An aspartate on a helix of the target, a rhodanese-like protein from Chytridiomycota incertae sedis, sat against the CDR2 loop of the starting nanobody. All structures and binding effects described here came from computation, not experiment.

Target sequence: MAAKYMEPEELAKMVKNKSLVSGRDYVIVDVRDEDFAGGHIPNARNIPSHEFLDATLDYVPALENTPRVIFHCALSQVRGPKCAKRFAGTLNELRAEKRALGKEQPVPEVYILRNGFEGWDQLYGNDKELVER

Starting nanobody: QVQLVESGGGLVQAGGSLRLSCAASGYLFSVYKMGWYRQAPGKERELVAGIGPVSGKTYYADSVKGRFTISRDNAKNTVYLQMNSLKPEDTAVYYCAAKDIFARGGPYWGQGTQVTVSS

That aspartate was Asp58, numbering sequentially along each chain rather than by an antibody scheme. The nanobody's CDR1 lay over target Pro61 and Ala62, its CDR3 reached from Tyr59 toward Arg45, and its Lys57 formed a salt bridge with target Asp54. Below, mutated residues belong to the nanobody and the partners they touch to the target. Each step modified the baseline, the best design up to that point.

## Step 1: CDR3

The mutations p.Ile101Asn/p.Phe102Met replaced an isoleucine touching Asp58 and Tyr59 and a ring nestled among Arg45, Ile47, Tyr59, Ala62 and Leu63. They undermined the predicted interaction. Asn101 lost Asp58 and Met102 lost Tyr59, suggesting poorer coverage of this largely nonpolar patch.

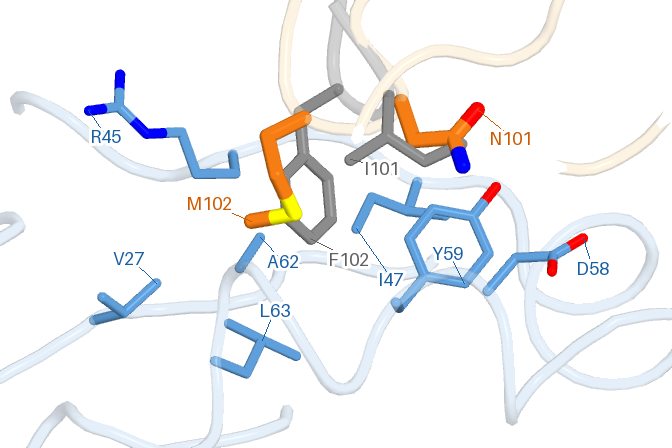
Mutations p.Ile101Asn/p.Phe102Met near Ile47 and Tyr59, with old side chains gray, new ones orange and target residues blue. Throughout, dashed lines are the polar contacts of just the one model drawn; the description keeps to bonds found in a majority of the models.

## Step 2: CDR1 and CDR3

In p.Ser30Leu/p.Arg104Leu, the serine had rested on Pro61 and the arginine against Arg45. The variant was predicted to bind tighter and became the baseline. Both leucines kept those partners. Relief of charge repulsion, a greasier contact with proline, or both could explain the gain.

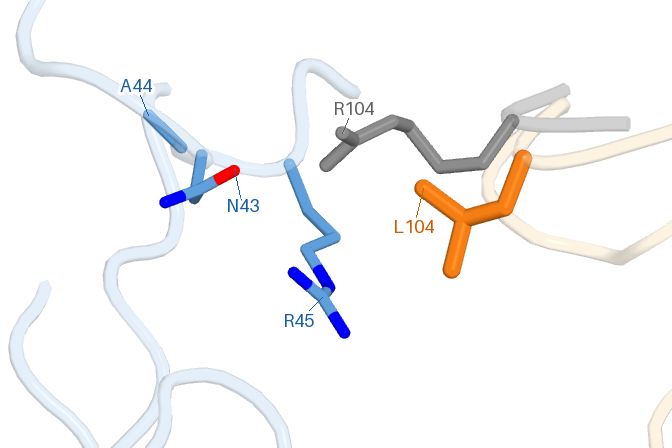
Mutation p.Arg104Leu beside Asn43, Ala44 and Arg45.

## Step 3: CDR2 and CDR3

Next, p.Pro53Lys/p.Phe102Gln altered the proline against Asp58 and the ring beside Ile47 and Leu63. The computed outcome was strongly negative for binding. No reliable pose emerged, though losing loop rigidity or nonpolar packing was a plausible cause.

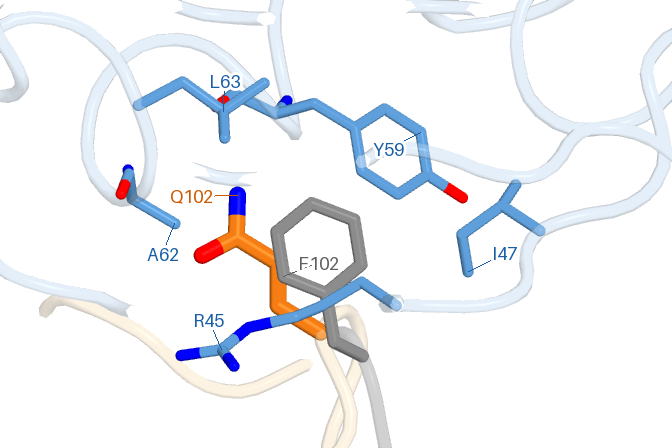
Mutation p.Phe102Gln near Ile47, Tyr59 and Leu63, with the variant laid onto the earlier pose.

## Step 4: CDR2 and CDR3

Before p.Gly52Trp/p.Pro53Phe/p.Ile101Val, Gly52 grazed Asp58, Pro53 leaned on it, and Ile101 touched it and Tyr59. The mutations severely undermined the modelled interaction, leaving the pose uncertain. Adjacent aromatic rings may have overcrowded CDR2.

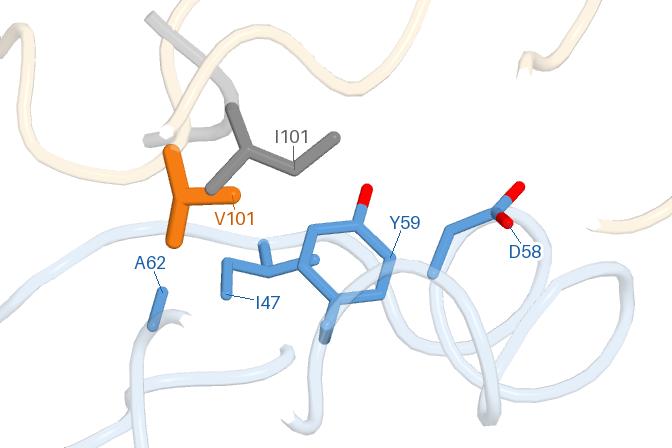
Mutation p.Ile101Val near Asp58 and Tyr59.

## Step 5: CDR2 and CDR3

The set p.Gly52Lys/p.Val54His/p.Ile101Trp changed the same glycine and isoleucine, plus a valine that contacted Leu57, Asp58 and Pro61. This variant was expected to bind far more weakly than the baseline. It could not be placed with confidence; added bulk around Asp58 was one possible reason.

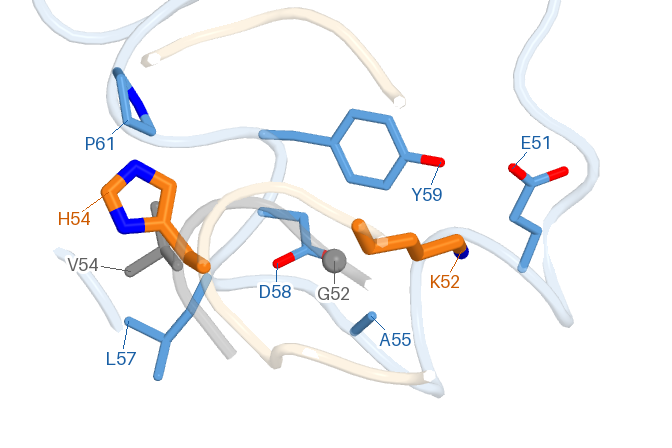
Mutations p.Gly52Lys/p.Val54His around Leu57, Asp58 and Pro61.

## Step 6: CDR1 and CDR3

In p.Leu28Asn/p.Ile101Val, the leucine had no steady partner, while the isoleucine met Asp58 and Tyr59. The computed outcome was positive for binding, and both mutations were carried forward. Asn28 made no steady contact and Val101 kept only Tyr59, so the contacts did not explain the gain.

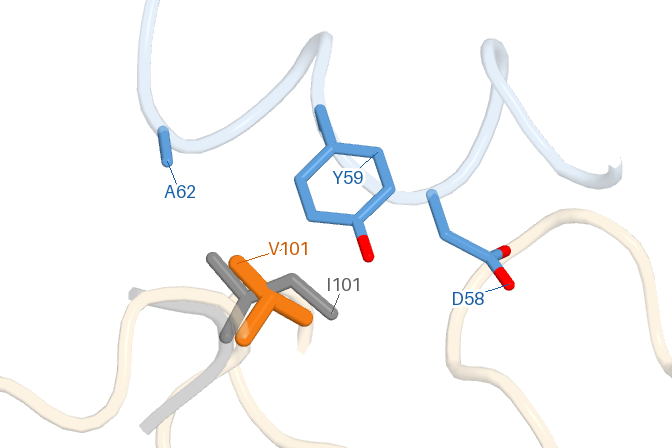
Mutation p.Ile101Val beside Asp58, Tyr59 and Ala62.

## Step 7: CDR2

The pair p.Gly52Arg/p.Val54His replaced the glycine skimming Asp58 and the valine spanning Leu57, Asp58 and Pro61. It sharply undermined the predicted interaction. Arg52 formed salt bridges with Glu51 and Asp58 and a hydrogen bond to Tyr59, but His54 lost Pro61, and nanobody Lys57 stopped packing against target Asp54. The new polar contacts apparently could not offset a poorer fit.

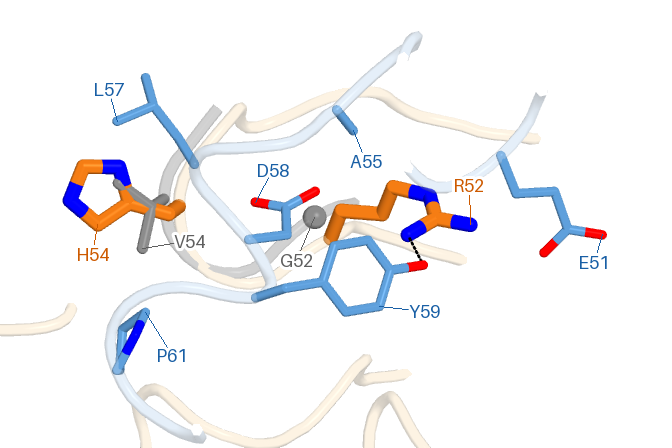
Mutations p.Gly52Arg/p.Val54His near Glu51, Asp58 and Pro61.

## Step 8: CDR2 and CDR3

With p.Ser55Ile/p.Phe102Tyr, the changes fell on a serine hydrogen-bonded to Asp58 and the ring beside Ile47 and Leu63. Predicted binding was much weaker than the baseline's, with no trustworthy pose. Removing a hydroxyl from the aspartate, or adding one to the nonpolar patch, could have been responsible.

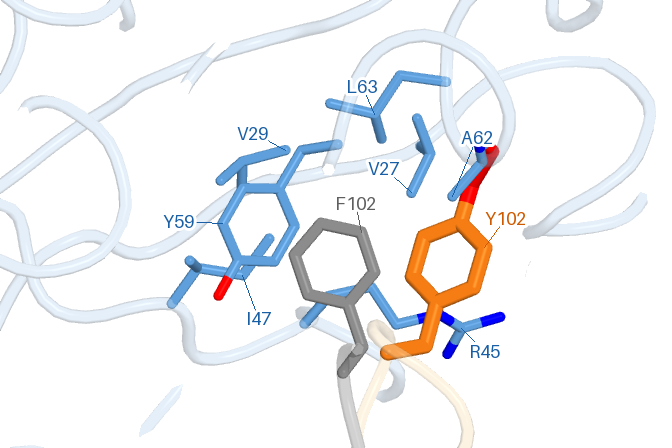
Mutation p.Phe102Tyr among Val29, Ile47, Tyr59 and Leu63.

## Step 9: CDR2

The mutations p.Gly52His/p.Ser55His replaced small residues that respectively brushed and hydrogen-bonded Asp58. The computed result was heavily negative for binding. The pose was unresolved, but the rings may have needed more room than the loop offered.

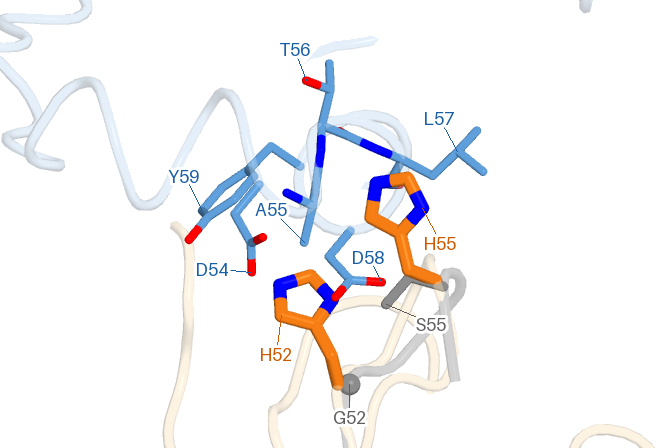
Mutations p.Gly52His/p.Ser55His around Asp58, with the variant laid onto the earlier pose.

## Step 10: CDR1 and CDR2

Before p.Val31Phe/p.Pro53Ala, the valine covered Pro61 and Ala62, and the proline pressed on Asp58. The modelled interaction was greatly undermined. Both positions kept their partners, and Ala53 added a backbone hydrogen bond to Asp58. Contacts gave no explanation; ring bulk or a looser loop might have mattered.

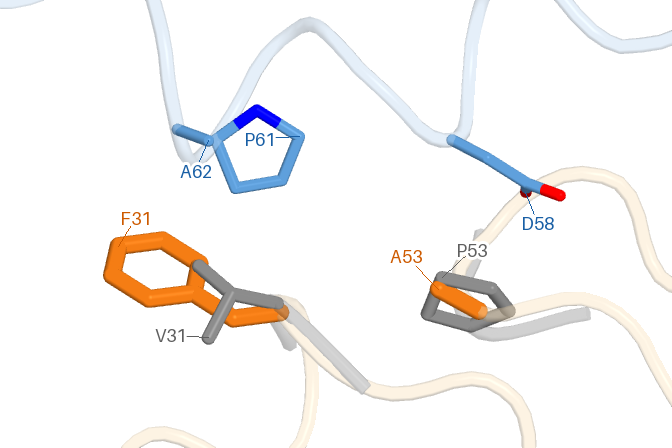
Mutations p.Val31Phe/p.Pro53Ala beside Asp58, Pro61 and Ala62.

## Step 11: CDR2

The set p.Gly52Ser/p.Val54Met/p.Gly56Arg changed two glycines at the fringe of Asp58 and the valine over Leu57, Asp58 and Pro61. The variant was predicted to bind tighter and became the baseline. Ser52 hydrogen-bonded to Asp58, Met54 kept the valine's contacts, and Arg56 only skimmed Asp58. A compact donor and a flexible nonpolar chain plausibly suited the site, though neither was tested alone.

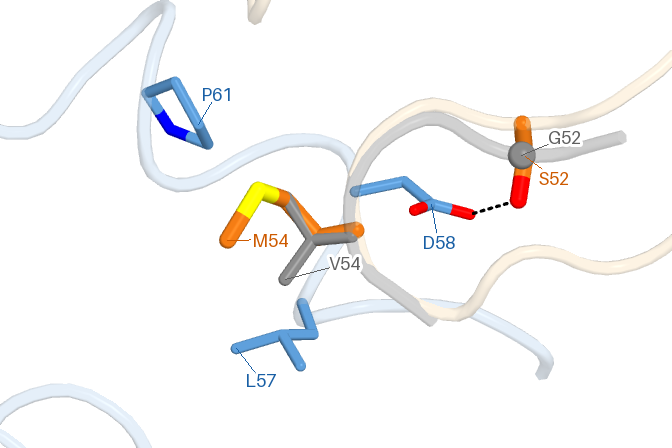
Mutations p.Gly52Ser/p.Val54Met against Leu57, Asp58 and Pro61.

## Step 12: Across the CDRs

In p.Asn28Gln/p.Ser55Leu/p.Val101Leu, the asparagine had by now grazed Pro61, the serine bonded to Asp58, and the valine touched Tyr59. The computed outcome was strongly negative for binding. Gln28 had no steady partner, and Leu101 reached Asp58. Leu55 packed against Ala55, Leu57 and Asp58 but lost the side-chain hydrogen bond, a possible cost, while nanobody Lys57 lost its packing on target Asp54.

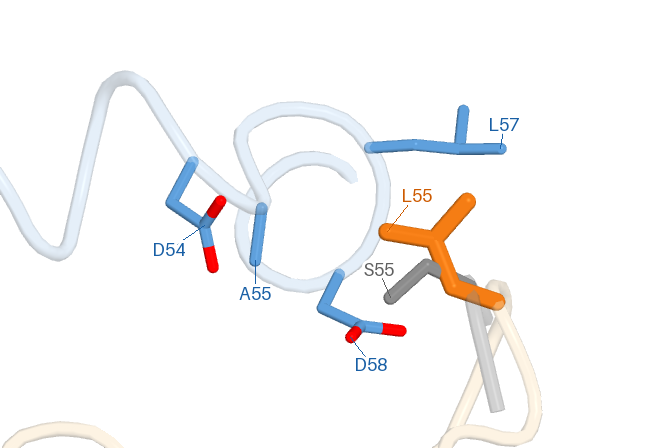
Mutation p.Ser55Leu near Asp54, Ala55, Leu57 and Asp58.

## Step 13: CDR2 and CDR3

The pair p.Met54Val/p.Leu104Gly shortened the methionine over Leu57, Asp58 and Pro61 and removed the side chain against Arg45. It undermined the predicted interaction. Val54 kept the same partners, but Gly104 had none, and nanobody Phe102 lost Ala62. Reduced packing probably outweighed a new backbone hydrogen bond between nanobody Ala103 and target Asn46.

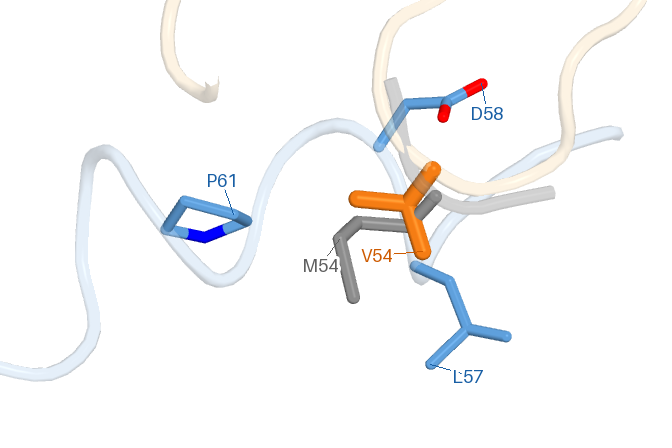
Mutation p.Met54Val beside Leu57, Asp58 and Pro61.

## Step 14: CDR1 and CDR3

The mutations p.Leu30Pro/p.Leu104Phe replaced the leucines on Pro61 and Arg45. The variant was expected to bind far more weakly than the baseline. Both contacts persisted and Phe104 added Asn43, yet distant nanobody Lys57 lost its packing on target Asp54. A constrained CDR1 or the larger ring may have shifted the binder.

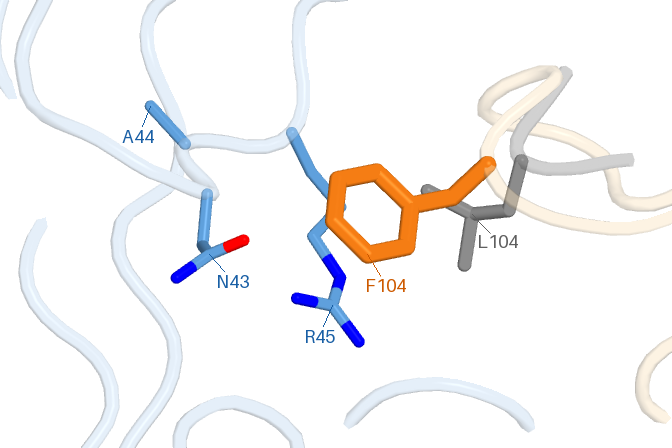
Mutation p.Leu104Phe beside Asn43, Ala44 and Arg45.

## Step 15: CDR1 and CDR2

Before p.Leu30His/p.Ser55Thr, the leucine lay on Pro61 and the serine hydrogen-bonded to Asp58. The computed effect on binding was sharply negative. His30 still touched Pro61, and Thr55 kept the hydrogen bonds while packing against Ala55 and Asp58. Nanobody Lys57 again lost its packing on target Asp54, perhaps displaced by the added methyl, although histidine could also have been at fault.

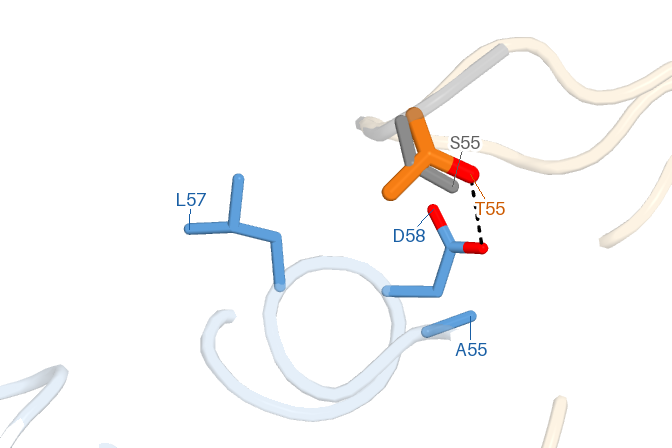
Mutation p.Ser55Thr near Ala55, Leu57 and Asp58.

## Step 16: CDR1 and CDR2

The set p.Leu30His/p.Ser52Gly/p.Arg56Lys altered the leucine on Pro61, the serine bonded to Asp58 and the arginine at its edge. It severely undermined the modelled interaction. His30 and Lys56 retained those contacts, while Gly52 lost the hydrogen bond. That loss offered one explanation, and the histidine shared with step 15 another.

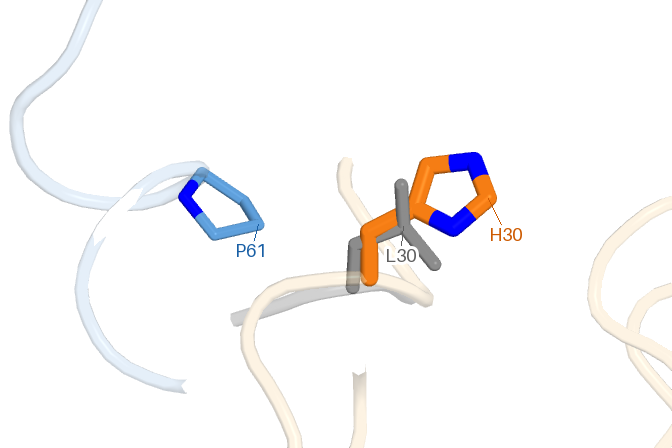
Mutation p.Leu30His beside Pro61.

## The resulting design

The best design overall came from step 11 and retained the mutations of steps 2 and 6. It had a confidently modelled interface and was predicted to bind far better than the start.

Final nanobody: QVQLVESGGGLVQAGGSLRLSCAASGYNFLVYKMGWYRQAPGKERELVAGISPMSRKTYYADSVKGRFTISRDNAKNTVYLQMNSLKPEDTAVYYCAAKDVFALGGPYWGQGTQVTVSS

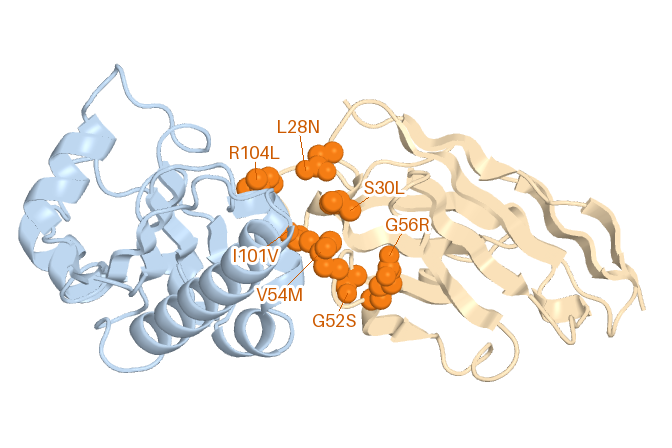
The final complex, with the target pale blue, the nanobody pale orange and side chains differing from the start as orange spheres.

## What the predictions favored

Around target Asp58, the predictions favored small hydrogen-bond donors, nanobody Ser52 and Ser55, with Pro53 between them and Lys57 paired with target Asp54. Elsewhere they favored nonpolar side chains on the binder: Met54 across Leu57 and Pro61, Leu30 and Val31 over Pro61, Val101 on Tyr59, and Phe102 among Arg45, Ile47, Tyr59, Ala62 and Leu63. Beside target Arg45, the favored design carried a neutral Leu104 in place of a like charge.

Combinations to avoid were those with large residues at nanobody position 52, histidine or proline at 30, or any tested replacement of Pro53, Ser55 or Phe102. Lost packing between nanobody Lys57 and target Asp54 was a recurring warning, and extra salt bridges did not guarantee better predicted binding. Because mutations always came in groups, each single-position preference remained an inference.